Client: The target is a YdhG-like domain-containing protein: MPAPKVASVEEFFARLDDVQRPHVEALRALSLEAAEGTEIVEALKFNVPAYAAQTMVWTLQVFKNHCSVRFPVAFFVDRRDEAIAAGYDAIEGALKIRWDQEVPEAIVRRLLAERVDDYEAGHTAWSTPGQRTRPKT

The starting binder is a nanobody, numbered sequentially along its chain: EVQLLESGGGLVQPGGSLRLSCAASGRTLSNNLMAWFRQAPGKERELVSEIFDDGITYYADSVKGRFTISRDNSKNTLYLQMNSLKPEDTAVYYCNALVFTDEDADEYWGQGTLVTVSS

Predicted structure:
Amino acid sequence: MPAPKVASVEEFFARLDDVQRPHVEALRALSLEAAEGTEIVEALKFNVPAYAAQTMVWTLQVFKNHCSVRFPVAFFVDRRDEAIAAGYDAIEGALKIRWDQEVPEAIVRRLLAERVDDYEAGHTAWSTPGQRTRPKT
Amino acid sequence: EVQLLESGGGLVQPGGSLRLSCAASGRTLSNNLMAWFRQAPGKERELVSEIFDDGITYYADSVKGRFTISRDNSKNTLYLQMNSLKPEDTAVYYCNALVFTDEDADEYWGQGTLVTVSS
Repeated sequence: MPAPKVASVEEFFARLDDVQRPHVEALRALSLEAAEGTEIVEALKFNVPAYAAQTMVWTLQVFKNHCSVRFPVAFFVDRRDEAIAAGYDAIEGALKIRWDQEVPEAIVRRLLAERVDDYEAGHTAWSTPGQRTRPKT
Repeated sequence: EVQLLESGGGLVQPGGSLRLSCAASGRTLSNNLMAWFRQAPGKERELVSEIFDDGITYYADSVKGRFTISRDNSKNTLYLQMNSLKPEDTAVYYCNALVFTDEDADEYWGQGTLVTVSS
């Protein structure tokens, strides 16, 4: 079933359960910290919290078994090593945090700061050629 | 899966207009980012414009003010209105969809439609 449609970021957070809430609120706090002093603002996109200026810079997603911080593949694919070494799953466009894991706050803070710098350096588009994140079978 | 099919390309004089369409089939798209890319002879493929599901858009500097991206979700169709066309806009134009999934994002490309701007 698709997730229920929410009318706002506030409603998105209000619907989190007791396991999800501390994880996703920590990611929100880190996101707002990274956006402080920039043009990036919190908004609802794709029925989830998104951090955007002219275009989208990153999003937070919630799934049955984990939450994610999602980035453009062009930014994140080569920045996965630290999270993987720390025991987190990281696909080409997202860092995944299971509900039984702590939020890796230092890693997330660093990634968000780096993505802000990346965006401000002119990498404002989300789409890039060859954004396949899984091999075609 | 999703199949994308572009149409509307052709030969046009400088200053002219064209409207490209991209029909999506296979399944209804949701939670997706759609885009137009182009590839001119001898150049790398470049992003022209993208549109988010909430209607927020991005345009490459070279097309701002001349091109308009839009989508009609009831028809699963993406559009690119190209006005004030220049010879530099000559390229194969590709439709792209990035569909966000539970674990990843699936990327789909059309086969492309040729736009030639020549006097």

Consultant: All structures and binding effects here are computed predictions, not experimental findings.

Client: Should phenylalanine in place of the binder's Leu33, in CDR1, count as a gain-of-binding substitution?

Consultant: No, it is predicted to lose binding. Leucine rests against target Trp126, and phenylalanine reaches target Phe46 as well. The added contact doesn't explain the loss, though the ring may fit less comfortably. Leu33 stays.

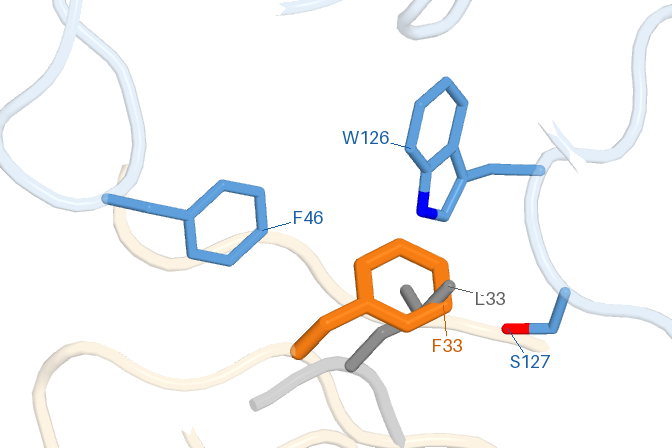
Phenylalanine (orange) in place of Leu33 (gray), with target Phe46, Trp126 and Ser127 (blue). Here and below, any dashes link polar atoms that lie close in one sampled model; a bond that most other predictions lack is treated as absent in the text.

Client: With serine in place of Asp54, in CDR2, does the nanobody bind less or more avidly?

Consultant: Less avidly, by prediction. Aspartate forms a salt bridge with target Lys45, which neutral serine cannot make. The variant has no reliably modelled pose, so blaming the lost charge is an inference. Asp54 stays.

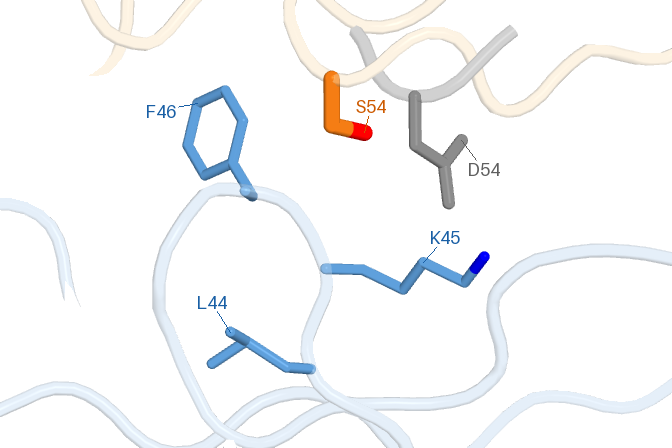
Serine in place of Asp54, with target Leu44, Lys45 and Phe46.

Client: Does threonine in place of neighbouring Asp53 impair binding?

Consultant: Yes, predicted binding is impaired. Aspartate lies against target Phe46 and hydrogen-bonds to its backbone, whereas threonine only grazes it. The pose shifts, and binder Phe100 meets target Gln61, apparently without making up for the lost bond. Asp53 stays.

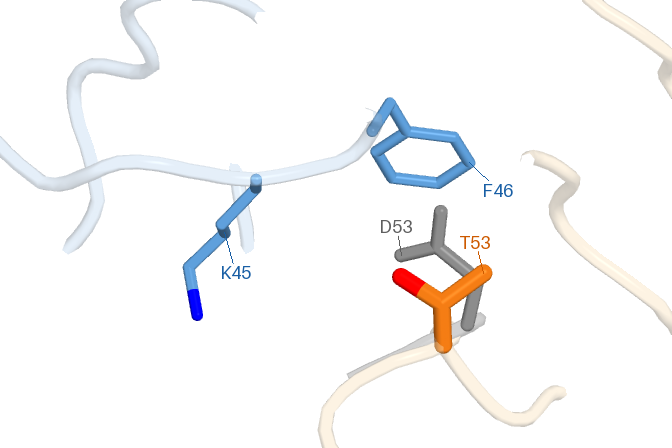
Threonine in place of Asp53, with target Lys45 and Phe46.

Client: Does tyrosine in place of Leu98, in CDR3, retain, exceed or fall short of the starting design's binding?

Consultant: It is predicted to exceed it. Tyrosine keeps leucine's contact with target Gln131, reaches target Thr133 and hydrogen-bonds to target Arg70. A polar partner for that arginine probably helps. Tyr98 joins the best design so far.

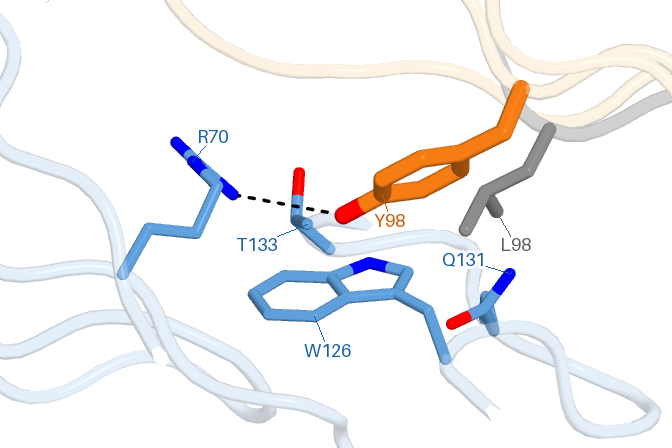
Tyrosine in place of Leu98, with target Arg70, Trp126, Gln131 and Thr133.

Client: Would arginine in place of Glu50, in CDR2, make a stronger or weaker candidate?

Consultant: Far weaker, the predictions suggest. Glutamate sits against target Trp126 and hydrogen-bonds to the backbone there, and to both backbone and side chain of target Ser127. Arginine yields no dependable pose, plausibly because a long, positive donor cannot replace an acceptor. Glu50 stays.

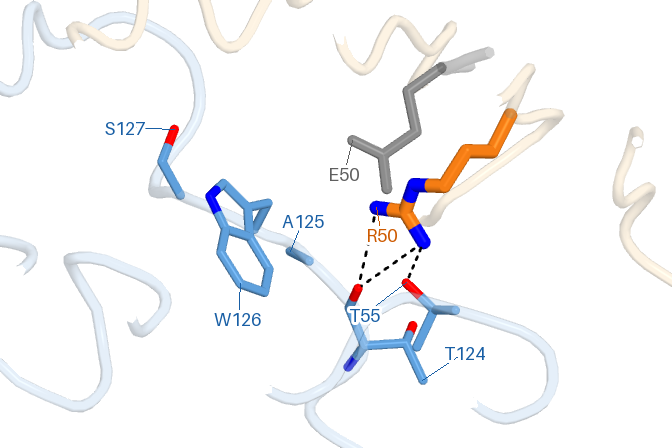
Arginine in place of Glu50, with target Ala125, Trp126 and Ser127.

Client: What happens if we combine tyrosine in place of Leu33, glutamate in place of Asp54 and, in CDR3, leucine in place of Phe100 and lysine in place of Glu107?

Consultant: Predicted binding is roughly unchanged. Tyr33 adds a hydrogen bond to target Trp126, while Glu54 touches target Lys45 without the salt bridge. Leu100 keeps target Phe46 but trades Arg70 for Gln61 and Phe63, and Lys107 lets go of target Gln131. The pose shifts, pairing binder Asp53 with target Lys5 and costing binder Phe52 some packing. Gains and losses may cancel, and none of these substitutions is kept.

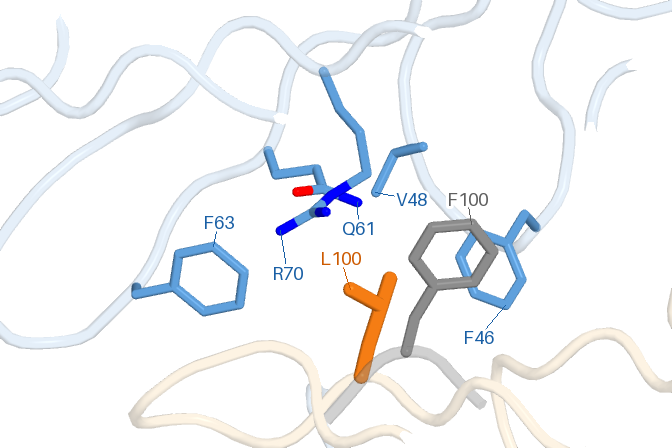
Leucine in place of Phe100, with target Phe46, Gln61, Phe63 and Arg70.

Client: Is arginine in place of Leu33 a gain-of-binding substitution?

Consultant: No, a large loss is predicted. In the best design so far, leucine nestles against target Phe46 and Trp126. The arginine variant cannot be placed with confidence, but a long, charged side chain probably suits that hydrophobic spot poorly. Leucine remains.

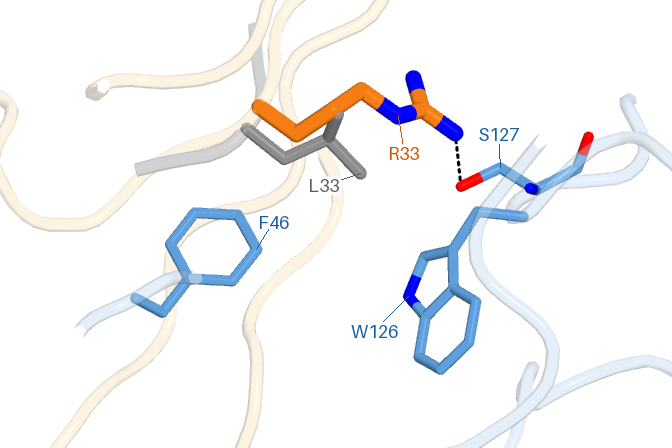
Arginine in place of Leu33, with target Phe46, Trp126 and Ser127.

Client: With phenylalanine in place of Glu103, in CDR3, is binding less or more avid?

Consultant: Less avid, as modelled. Glutamate brushes target Phe63 and His66, and phenylalanine brushes target His66 and Lys96. Elsewhere, binder Leu33 loses target Phe46 and binder Phe52 loses target Trp126, so the harm may be indirect. Glu103 stays.

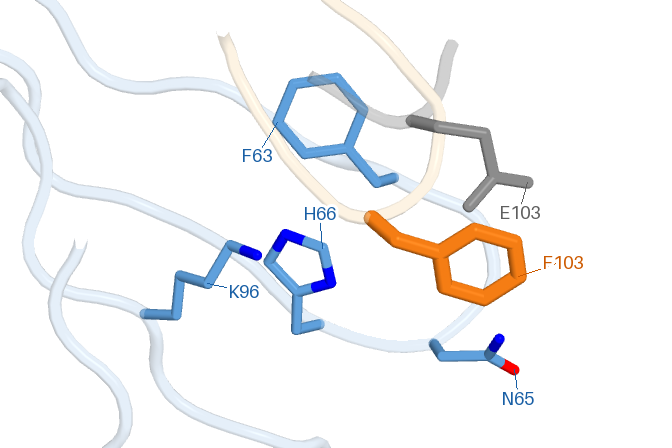
Phenylalanine in place of Glu103, with target Phe63, His66 and Lys96.

Client: Does phenylalanine in place of Tyr58, in CDR2, impair binding?

Consultant: No, predicted binding is left intact. Either ring lies against target Thr55 and Ala125, suggesting that the hydroxyl contributes little. With nothing gained, Tyr58 stays.

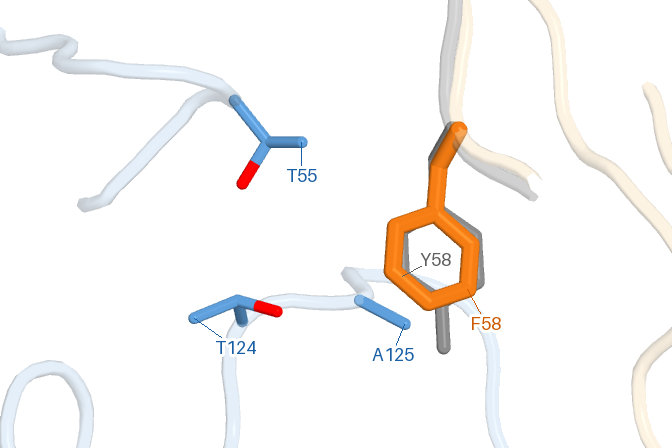
Phenylalanine in place of Tyr58, with target Thr55, Thr124 and Ala125.

Client: Does tyrosine in place of Glu107 match, exceed or fall short of the best design so far?

Consultant: It far exceeds it in predicted binding. Glutamate touches target Gln131 and hydrogen-bonds to its backbone, while tyrosine only skims target Arg132, Thr133 and Arg134. Binder Tyr98 also loses its contact with target Gln131. These contacts don't explain the gain. Tyr107 is carried forward.

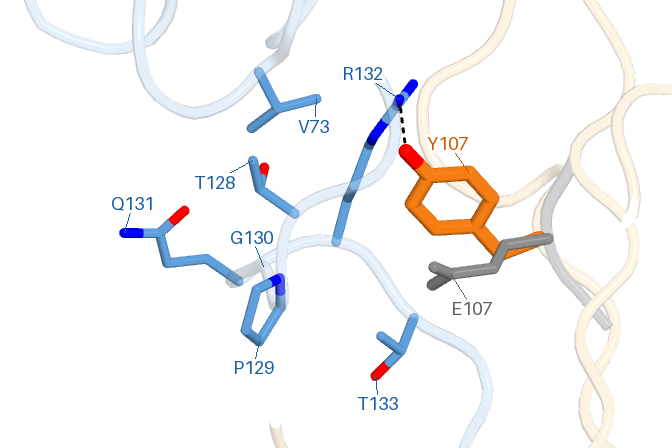
Tyrosine in place of Glu107, with target Val73, Gln131, Arg132 and Thr133.

Client: Would threonine in place of Leu33 make a stronger or weaker candidate?

Consultant: Far weaker, by prediction. Threonine keeps leucine's contact with target Phe46 but loses target Trp126. It seems too short and polar to span those rings, so leucine stays.

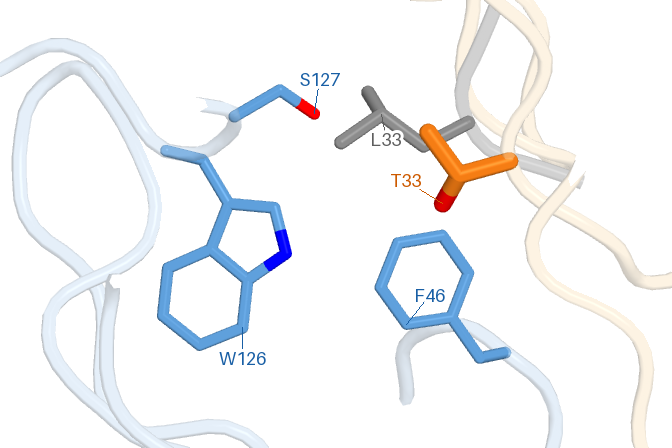
Threonine in place of Leu33, with target Phe46, Trp126 and Ser127.

Client: What happens with phenylalanine in place of Asp102, in CDR3?

Consultant: Predicted binding gets much weaker. Aspartate sits against target Phe63 and His66, and its backbone hydrogen-bonds to target Lys96. Phenylalanine instead meets target Met1 and Pro2, suggesting that the bulky ring displaces this stretch of the loop. Asp102 stays.

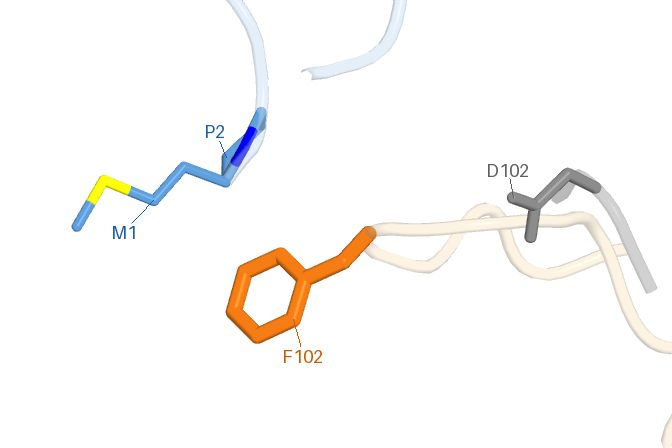
Phenylalanine in place of Asp102, with the old binder laid onto the new pose beside target Met1 and Pro2.

Client: Is there a gain from combining glutamate in place of CDR2's Phe52 with, in CDR3, tryptophan in place of Asp102, phenylalanine in place of Asp104 and glutamate in place of Tyr107?

Consultant: No, a large loss of binding is predicted. Phe52 covers target Phe46, Thr55, Met56 and Trp126; glutamate keeps only Phe46, adding a salt bridge to target Lys45. Trp102 merely grazes target Phe63, and Phe104 gives up target Ile91 and Glu92. Glu107 pairs with target Arg132. The new salt bridges apparently cannot offset the lost packing, but no single substitution can be blamed. All are dropped.

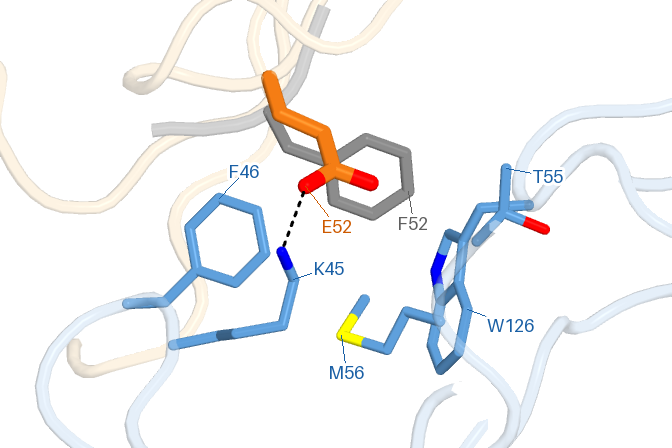
Glutamate in place of Phe52, with target Lys45, Phe46, Thr55, Met56 and Trp126.

Client: Take leucine in place of CDR1's Asn32 with, in CDR3, aspartate in place of Tyr98, aspartate in place of Thr101 and phenylalanine in place of Tyr108. Does that bind less or more avidly?

Consultant: More avidly, by prediction. Tyr98 hydrogen-bonds to target Arg70 and leans on target Trp126, whereas Asp98 makes a salt bridge with the arginine and a hydrogen bond to the tryptophan. Asp101 loses threonine's backbone bond to that arginine. Leu32, like asparagine, only brushes target Phe46, and Phe108 loses a faint contact with target Arg134. Binder Glu103 also settles against target Phe63 and His66, its backbone bonding to target Lys96.

The new charge pair is a plausible contributor, but this step doesn't isolate it. All four substitutions are carried forward.

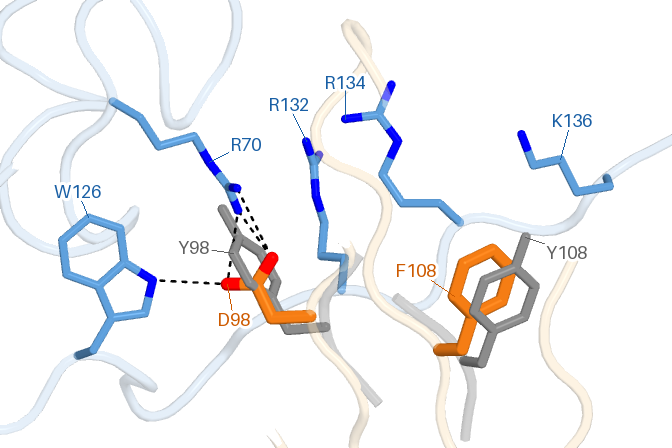
Aspartate in place of Tyr98 and phenylalanine in place of Tyr108, with target Arg70, Trp126 and Arg134.

Client: Does aspartate in place of Glu103 impair binding?

Consultant: No, binding is expected to hold. The shorter acid keeps target Phe63 but loses target His66 and the backbone bond to target Lys96. A new backbone bond from binder Tyr107 to target Thr133 may compensate. Glu103 remains.

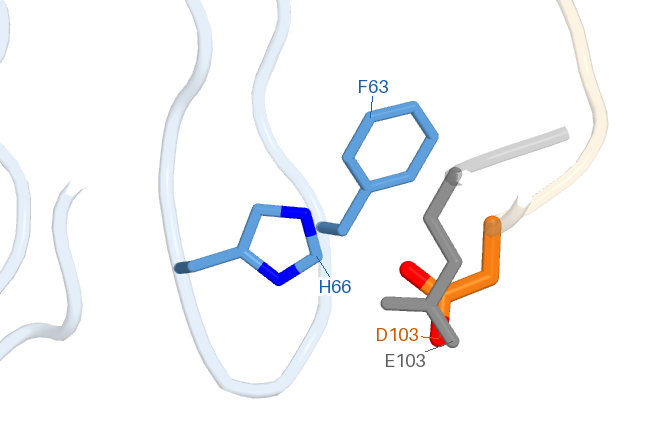
Aspartate in place of Glu103, with target Phe63 and His66.

Client: Does valine in place of Leu33 match, exceed or fall short of the best design so far?

Consultant: Its predicted binding falls short. Valine still touches target Phe46 and Trp126, but contacts rearrange elsewhere. Despite some gains, binder Phe37, Asp53 and Tyr107 lose target Thr128, Lys45 and Arg70, respectively. Perhaps the shorter side chain seats the binder differently. Leucine stays.

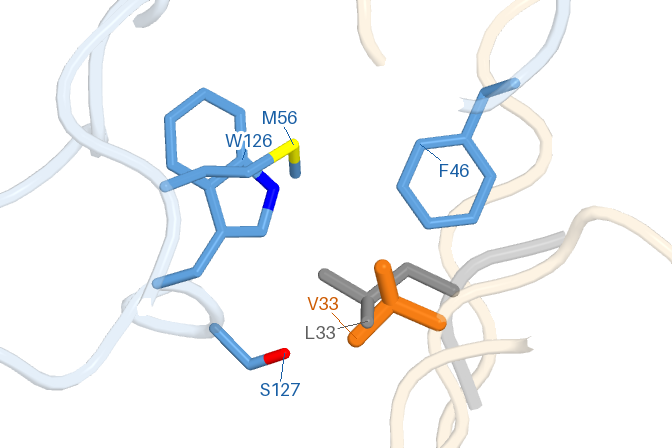
Valine in place of Leu33, with target Phe46, Met56 and Trp126.

Client: Would serine in place of Ile56, in CDR2, make a stronger or weaker candidate?

Consultant: Neither; it seems equivalent in the predictions. Isoleucine only skims target Lys45 and Gln54, and serine skims just the lysine, so this position looks peripheral. Ile56 stays.

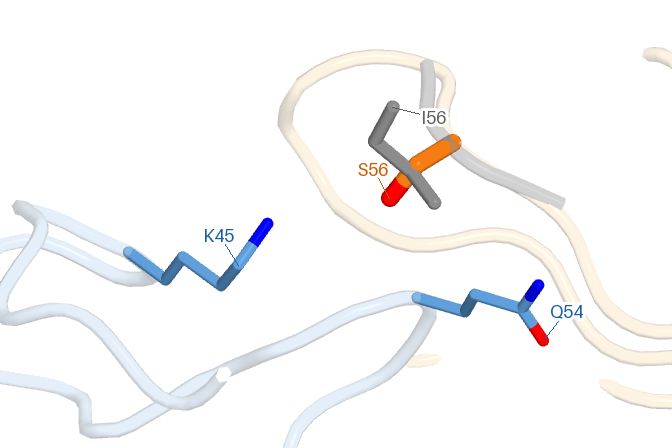
Serine in place of Ile56, with target Lys45 and Gln54.

Client: What happens if we go with valine in place of Phe108?

Consultant: Very little; computed binding is about the same. Neither residue holds a lasting contact with the target, which probably explains the tolerance. Phe108 stays.

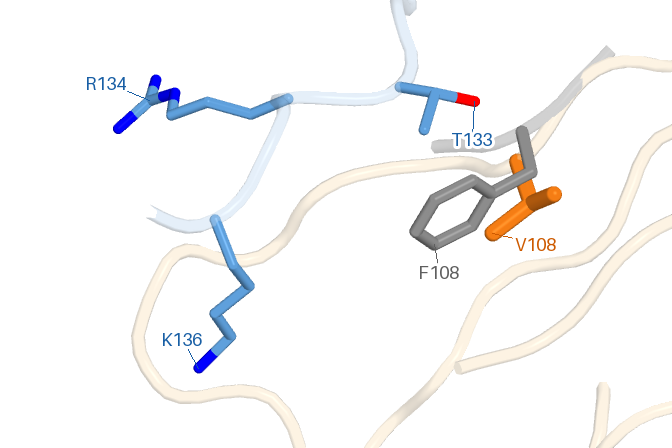
Valine in place of Phe108, with target Thr133, Arg134 and Lys136.

Client: Which design comes out best overall?

Consultant: The one carrying Leu32, Asp98, Asp101, Tyr107 and Phe108. It is predicted to bind far better than the start, and its interface is modelled with confidence: EVQLLESGGGLVQPGGSLRLSCAASGRTLSNLLMAWFRQAPGKERELVSEIFDDGITYYADSVKGRFTISRDNSKNTLYLQMNSLKPEDTAVYYCNADVFDDEDADYFWGQGTLVTVSS

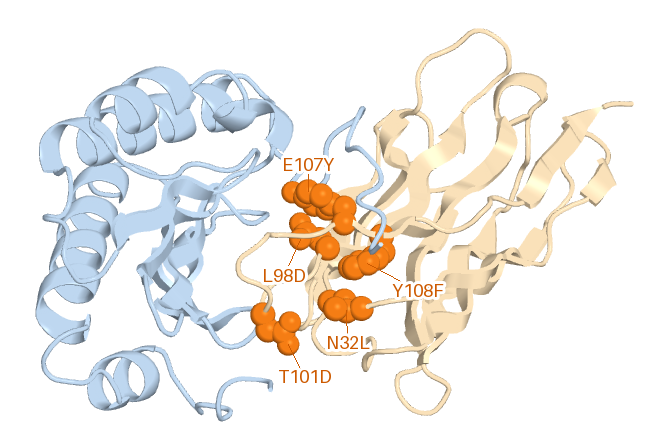
The final complex, with the target pale blue, the binder pale orange and side chains that differ from the start as orange spheres.

Client: What does this target want from a binder?

Consultant: The predictions favor hydrophobic cover around target Phe46, Met56 and Trp126, supplied by binder Leu33, Phe52 and Phe100. Leucine beats every replacement tried alone at position 33. Around that patch they favor acids with specific partners: binder Glu50 for target Trp126 and Ser127, Asp53 for the backbone of target Phe46, and Asp54 for target Lys45.

In CDR3 they favor a polar or acidic partner for target Arg70 at position 98, aspartate at 102 and tyrosine at 107. In the final model, that tyrosine hydrogen-bonds to target Arg70 and rests on target Val73 and Gln131. The binder's framework aromatics, Phe37 and Trp109, line the target stretch from Ser127 to Thr133, though neither is varied here.

Binder positions 56 and 108 look tolerant, and 58 can do without its hydroxyl. The predictions argue against arginine at 33 or 50, smaller residues at 33, removing the acids at 53 or 54, and phenylalanine at 33, 102 or 103.